Side-chain replacements in a minibinder for NuoE

The starting design was a helical minibinder of 63 residues that lay with its third helix across its target, the bacterial NADH-quinone oxidoreductase subunit NuoE. All the structures and binding outcomes here came from computation, and none was measured.

Target sequence: MLTEKTLEKIQQIQKNYHSKKSAVMGALMAVQRDSGNNLTREDMEAVAEILEVNPVEVQAVAGFYTMYNWKKPVGRHHIEICWNLSCSLMGAEHLISHMEKKLGITLGETTADGMFTLSTAECLGSCGTAPMMQVGDDYYENLTVEKVDKILADLRASS

Starting design: GPRALEAELERNQGDPEAMIALFRELMSVLIEEGVLNEQEASDWMYLFRRAKEPMKVVRYILN

Predicted starting complex, target first:
Amino acid sequence: MLTEKTLEKIQQIQKNYHSKKSAVMGALMAVQRDSGNNLTREDMEAVAEILEVNPVEVQAVAGFYTMYNWKKPVGRHHIEICWNLSCSLMGAEHLISHMEKKLGITLGETTADGMFTLSTAECLGSCGTAPMMQVGDDYYENLTVEKVDKILADLRASS
Amino acid sequence: GPRALEAELERNQGDPEAMIALFRELMSVLIEEGVLNEQEASDWMYLFRRAKEPMKVVRYILN
């Protein structure tokens, strides 16, 4: 069930966006942010009804992007570390190993308290600032072990 | 135009920095044409960086 606050956000998107396709995308982002960083089938059906679009189209949009968490639940903070050959040369693998050790999980897993999910993503479009990662909507670049430790502490405190 | 940028995007698959730059140019053109506003373009840029198949996003926007 969408909250009244989330419905107001979708209605503002519907009012302010020129393209219905953009409205679908924006609505899914708003619902995910307001619903504990996960989308349910019920959420996607509600979006389709409000925006008057085919539910199959909403599901297709959700399926195009790794940022929409609808197939498998993720923790409160979904950490995606950029991994490719260029990022590997800049120390992404060492950073991944450090985070696995610090969080007590391996890639693809969620911490026991449900706080963090750790995964990789192929190229987040900013290889010049590697190592980099994204946590929800926030982009973290030029990472070191020390920066990562601070980011994790800050995210845990903001809970 | 948008068709020319779509062709350039397709030719530059495998080069993430080129793809991002071309997609940003596509967003600028669509804003100038009144198809998108700046907020919409910003949302598409954010999402394009995460697309498993970026050309599907481009084709979805343009169809």

Near one end of helix 3, the binder's Glu40 hydrogen-bonded to the target loop around His18. In the middle, its Trp44, Tyr46 and Leu47 covered a patch that included the target's Met25, Met29 and Met67. At the far end, its Arg49 reached the backbone of the target's Leu124, and its Arg50 paired with the target's Glu80. This design was the first running best.

1. Incorporating threonine in place of Leu36 and methionine in place of Gln39 was predicted to reduce affinity. Leu36, in the loop before helix 3, had only grazed the target's His18, Ser19 and Ser22, while Gln39 had rested on the target's Tyr17. The mutant could not be placed reliably, so there were no new contacts to explain the loss.

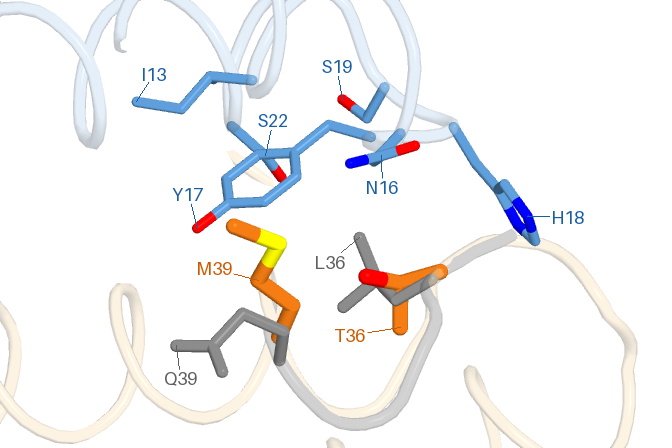
Threonine in place of Leu36 and methionine in place of Gln39, laid onto the earlier pose, with old side chains gray, new ones orange and target residues, including Tyr17 and His18, blue. These views use one predicted model apiece and draw its polar contacts as dashes; the description keeps to bonds found in a majority of the models.

2. The model said that glutamine in place of Asn37 and glycine in place of Arg50 left the interface about as strong. In the loop, Gln37 kept the hydrogen bond to the backbone of the target's Asn16 and added contact with its His18. Gly50 gave up the salt bridge to the target's Glu80 and the hydrogen bond to its Gln134, and the binder shifted. Arg50 thus seemed dispensable here, unless Gln37 compensated. Neither replacement was kept.

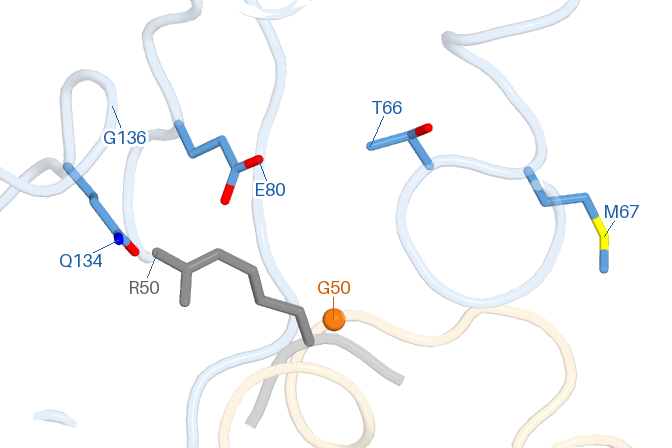
Glycine in place of Arg50, with the target's Met67, Glu80 and Gln134.

3. Next came methionine in place of Leu47, and predicted affinity improved. From the middle of helix 3, both side chains touched the target's Met25, Tyr65, Met67 and Tyr68. With the partners unchanged, the longer, more flexible methionine may simply have fitted this hydrophobic patch better. The mutant became the running best.

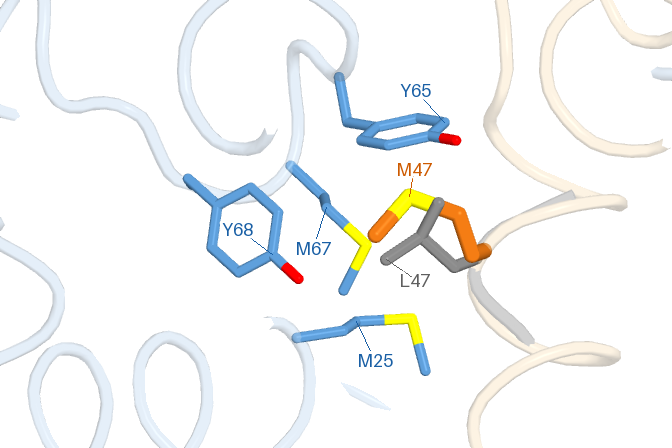
Methionine in place of Leu47, with the target's Met25, Tyr65, Met67 and Tyr68.

4. Incorporating tyrosine in place of Glu40 was expected to reduce affinity sharply. The glutamate had hydrogen-bonded to the target's Ser22 and to the backbone of its His18 and Ser19. A bulky, neutral ring probably could not reproduce the way a carboxylate accepts such bonds. The mutant had no dependable pose and was dropped.

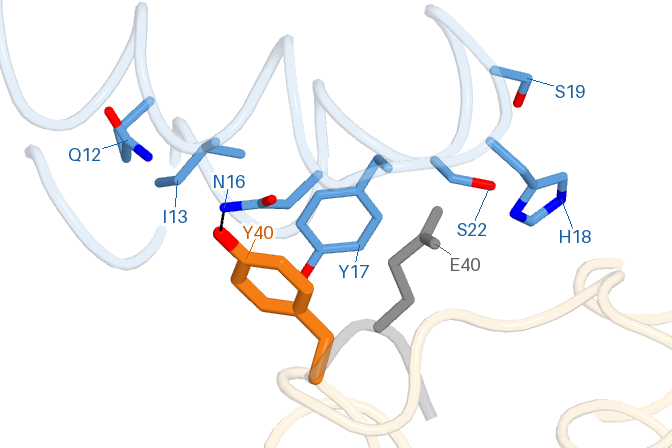
Tyrosine in place of Glu40, with the target's Tyr17, His18, Ser19 and Ser22.

5. According to the model, phenylalanine in place of Leu36, methionine in place of Glu40 and glycine in place of Arg50 greatly weakened the interface. The binder's position became uncertain. Polar anchors had gone from both ends of helix 3, and the previous mutant made the loss of Glu40 the likeliest cause, though it was not isolated here.

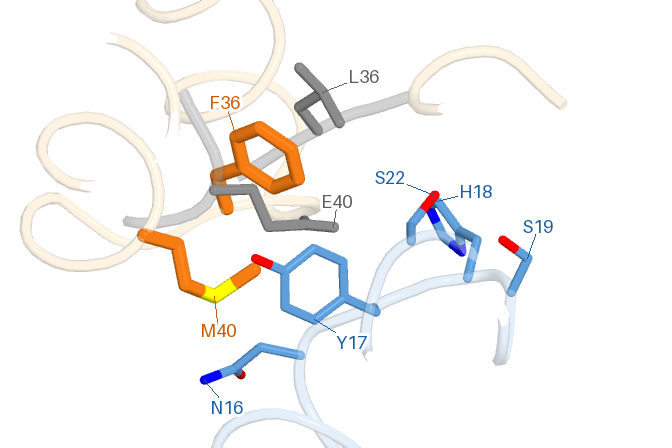
Methionine in place of Glu40 and phenylalanine in place of Leu36, with the target's Tyr17, His18 and Ser22.

6. With glutamate in place of Ala7, aspartate in place of Glu53 and isoleucine in place of Val57, computed affinity improved greatly. Position 7, in helix 1, and position 53, in a loop, had no lasting target contact before or after. In helix 4, Val57 had leaned on the target's Tyr65, whereas Ile57 only brushed that residue and Met25. The binder as a whole moved. Its Gln39 left the target's Tyr17 for Arg33 and a hydrogen bond to Asp137, and its Leu36 settled on Tyr17. Its Asn37 and Glu40 lost their bonds to the target backbone at Asn16 and His18. The new seating may have explained the gain, but no single replacement could be credited. All three entered the running best.

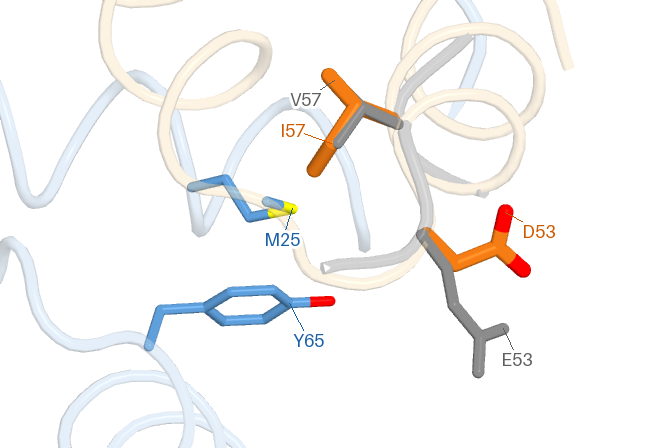
Isoleucine in place of Val57 and aspartate in place of Glu53, with the old binder laid onto the new pose beside the target's Met25 and Tyr65.

7. Introducing histidine in place of Gln39, leucine in place of Met47 and phenylalanine in place of Tyr60 was predicted to cut affinity severely. Gln39 had bonded to the target's Asp137, Met47 had touched its Met25 and Met67, and Tyr60, in helix 4, had lain against its Lys21 and Met25. No trustworthy pose emerged. Returning to leucine undid an earlier gain, but the other replacements may also have cost something.

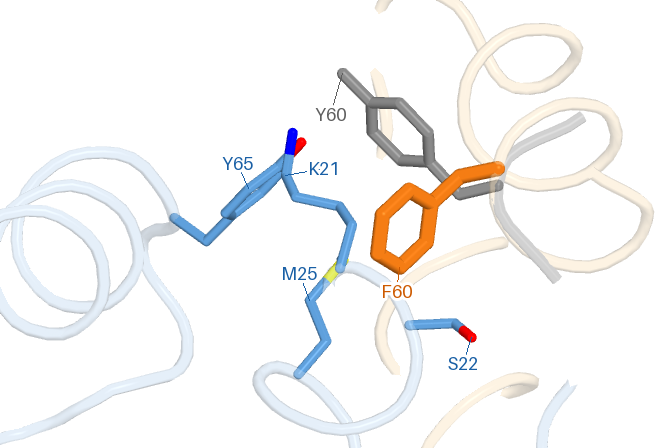
Phenylalanine in place of Tyr60, laid onto the earlier pose beside the target's Lys21 and Met25.

8. The model said that lysine in place of Arg49, lysine in place of Tyr60 and aspartate in place of Leu62 weakened the interface greatly. Lys49 kept the backbone-to-backbone bond with the target's Leu124, but lost arginine's side-chain bond to that residue and its contact with the target's Tyr139. Lys60 left the target's Met25, touching its Phe64 and bonding through the binder backbone to its Lys21. Asp62 lost a faint contact with the target's His18. The binder slid back toward its starting contacts, and the mutant was set aside.

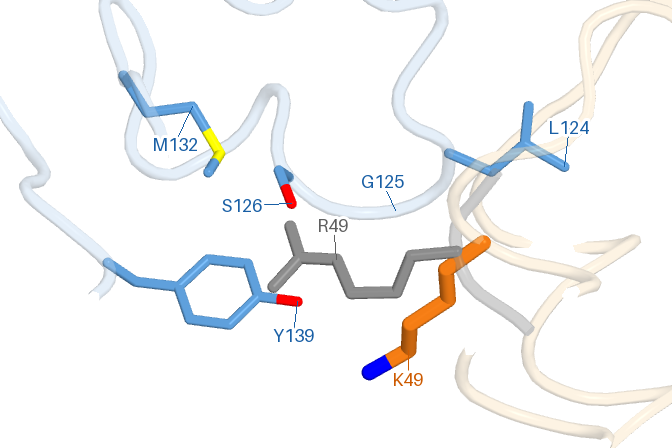
Lysine in place of Arg49, with the target's Leu124 and Tyr139.

9. Then came isoleucine in place of Met19, leucine in place of Val35 and alanine in place of Arg49, and predicted affinity worsened greatly. Ile19, in helix 2, lost a slight touch on the target's Leu124, and loop position 35 left the target's Tyr17 to graze its His18. Ala49 made none of arginine's hydrogen bonds to Leu124. Again the binder's Gln39 returned to the target's Tyr17, suggesting that losing the newer seating was part of the cost.

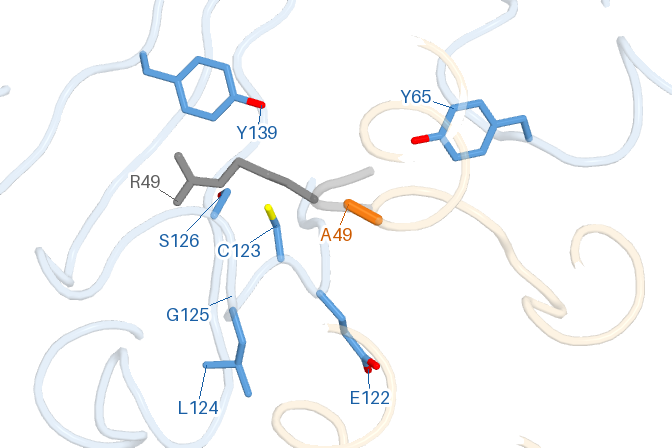
Alanine in place of Arg49, with the target's Glu122, Cys123, Leu124 and Tyr139.

10. Incorporating aspartate in place of Glu40, glutamate in place of Asp43 and glutamine in place of Arg50 was expected to reduce affinity steeply. These helix 3 residues had supplied, respectively, a hydrogen bond to the target's Tyr17 and salt bridges to its Arg33 and Glu80. The mutant could not be positioned with confidence. Both acids kept their charge, so their altered reach, the lost positive charge or both may have mattered.

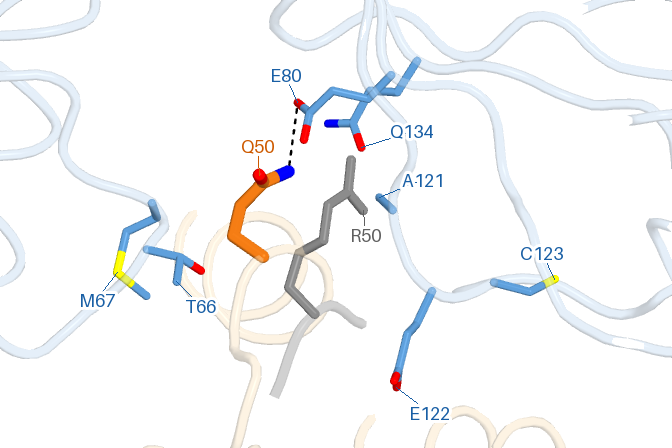
Glutamine in place of Arg50, with the target's Glu80, Cys123 and Gln134.

11. In the model, isoleucine in place of Ala18 and phenylalanine in place of Leu36 strengthened the interface. Position 18, in helix 2, made no persistent target contact either way. Phe36 lay on the target's Tyr17 as leucine had, and the backbone of the binder's Tyr60 gained a bond to the target's Ser19, while some contacts elsewhere lapsed. An aromatic ring plausibly suited Tyr17 in this seating, although it had not rescued mutant 5, and Ile18 may have helped the fold. Both joined the running best.

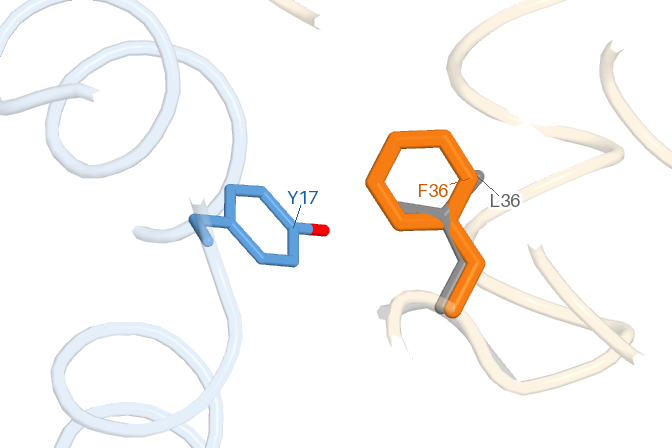
Phenylalanine in place of Leu36, with the target's Tyr17.

12. With alanine in place of Glu6, serine in place of Glu17 and valine in place of Ile31, computed affinity became far worse. None of the original residues, in helices 1 and 2, had held steadily to the target, and the mutant had no reliable placement. The contacts did not explain this result.

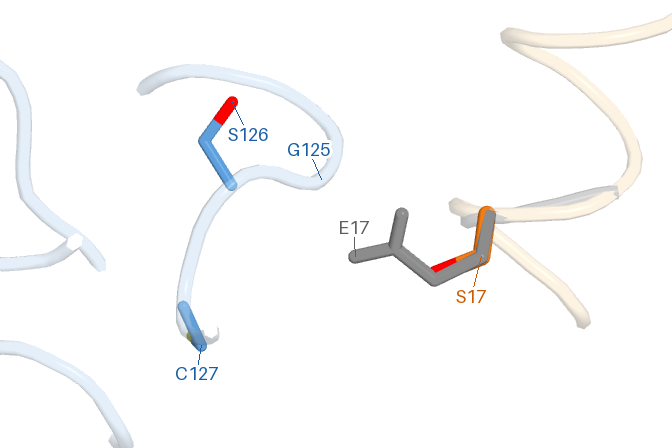
Serine in place of the binder's Glu17, laid onto the earlier pose beside the target's Gly125, Ser126 and Cys127.

13. Putting aspartate in place of Glu17 and serine in place of Tyr46 was predicted to reduce affinity greatly. Tyr46 had spanned the target's Met29, Met67, Glu80 and Gln134, with a hydrogen bond to Glu80. Ser46 merely skimmed the target's Tyr139, as Asp17 did the target loop around Ser126. The binder shifted, taking its Val35 and Phe36 off the target's Tyr17. Losing the large ring was a plausible cause, but Glu17 had also been replaced in the previous mutant and could not be ruled out.

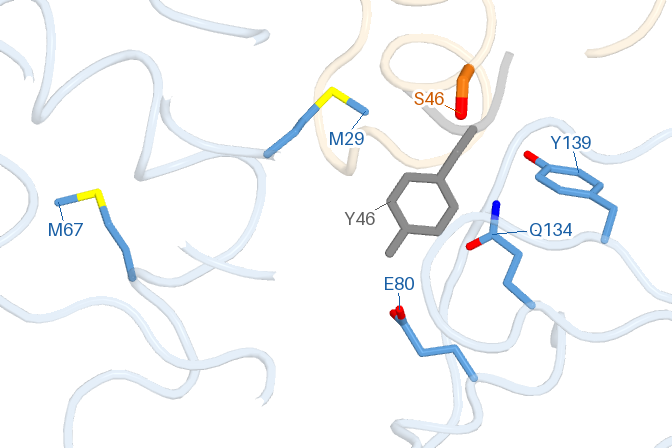
Serine in place of Tyr46, with the target's Met29, Met67, Glu80, Gln134 and Tyr139.

14. The model said that valine in place of Ile31 left the interface essentially intact. Neither side chain engaged the target from helix 2, though the binder's Val35 lost contact with the target's Tyr17. The fall in mutant 12 therefore probably involved its other replacements, alone or in combination with this one. The running best kept isoleucine.

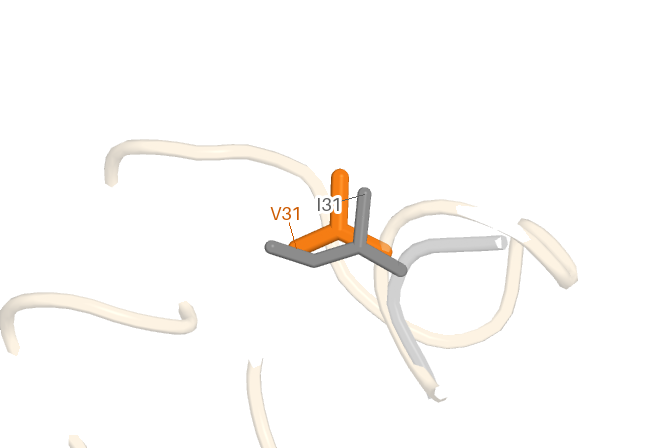
Valine in place of Ile31, with no target residue near enough to draw.

15. Next were glutamate in place of Ser28 and isoleucine in place of Val29, and predicted affinity was roughly maintained. Both helix 2 positions lacked stable target contacts before and after, which probably explained the tolerance. Neither replacement was carried forward.

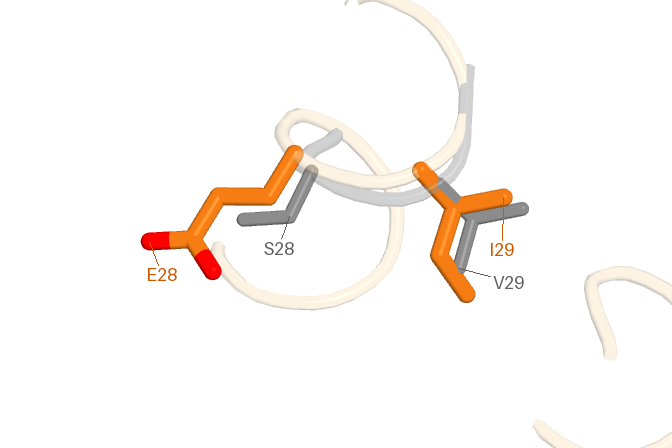
Glutamate in place of Ser28 and isoleucine in place of Val29, with no target residue close enough to show.

16. Incorporating arginine in place of Phe36, histidine in place of Phe48 and serine in place of Arg49 was expected to lower affinity drastically. Phe36 had covered the target's Tyr17, while Phe48 had pressed against its Leu124 and Arg49 had bonded to that leucine's backbone. No convincing pose remained, perhaps because hydrophobic contacts at both ends had been made polar at once.

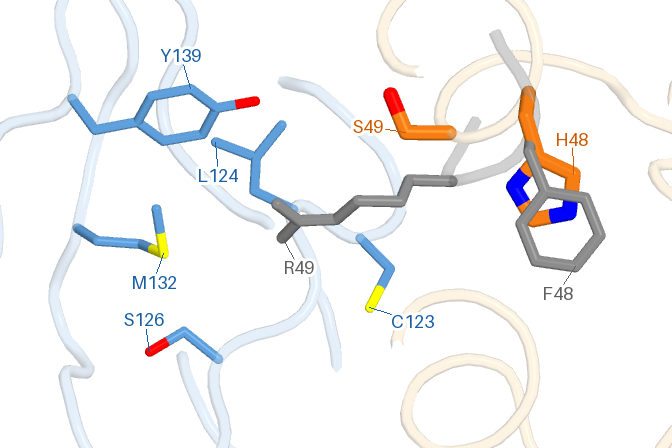
Serine in place of Arg49 and histidine in place of Phe48, with the target's Cys123, Leu124 and Tyr139.

17. According to the model, methionine in place of Val35 and arginine in place of Ile61 severely weakened the interface. Val35 had sat on the target's Tyr17, and Ile61, in helix 4, had lightly touched its His18 and Ser22. The mutant's placement was unresolved, so crowding by longer side chains or a poorly accommodated charge remained guesses.

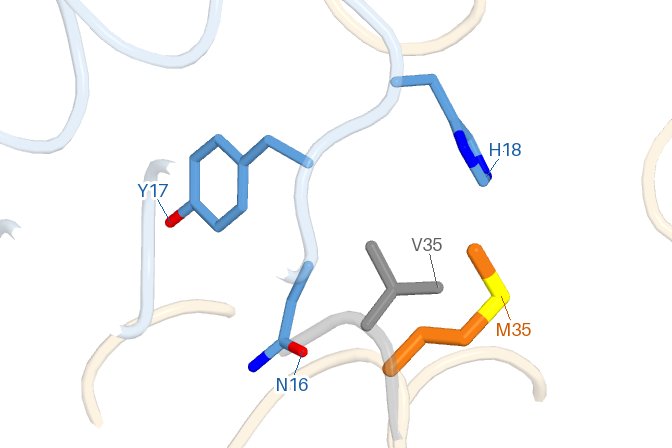
Methionine in place of Val35, laid onto the earlier pose beside the target's Asn16, Tyr17 and His18.

The best design overall was mutant 11, which carried Glu7, Ile18, Phe36, Met47, Asp53 and Ile57. Its interface was modelled with confidence, and it was predicted to bind far better than the start.

Final design: GPRALEEELERNQGDPEIMIALFRELMSVLIEEGVFNEQEASDWMYMFRRAKDPMKIVRYILN

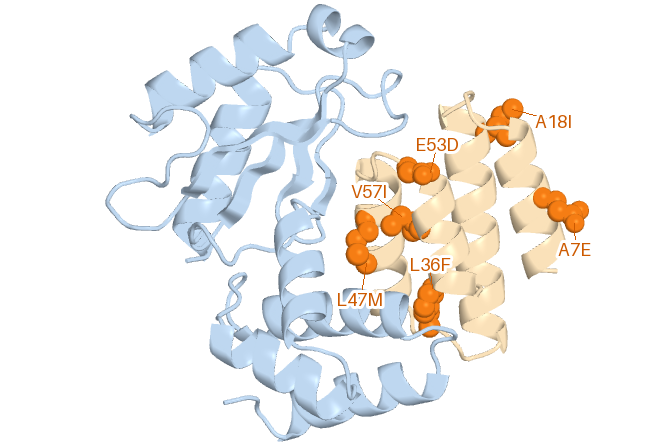
The whole final complex, with the target pale blue, the binder pale orange and the side chains that differ from the start as orange spheres.

The predictions favored a binder built around helix 3, with a hydrophobic middle facing the target's Met25, Met29 and Met67. Single replacements gave the clearest lessons: methionine over leucine at binder position 47, and glutamate over tyrosine at 40. The final contacts and combined replacements further suggested keeping the large rings of Trp44 and Tyr46, hydrophobic Val35 and Phe36 against the target's Tyr17, and Phe48 and Arg49 at its Leu124. The binder's Gln39, Asp43 and Arg50 supplied polar partners for the target's Asp137, Arg33 and Glu80, although Arg50 had seemed dispensable in the starting pose.

The predictions disfavored combinations that shrank the binder's Tyr46, replaced its Arg49 or put polar side chains at its position 36. They also warned against assuming that positions with little target contact were free to vary: replacements at 28, 29 and 31 made little difference by themselves, but others accompanied both a large gain and a large loss in predicted affinity.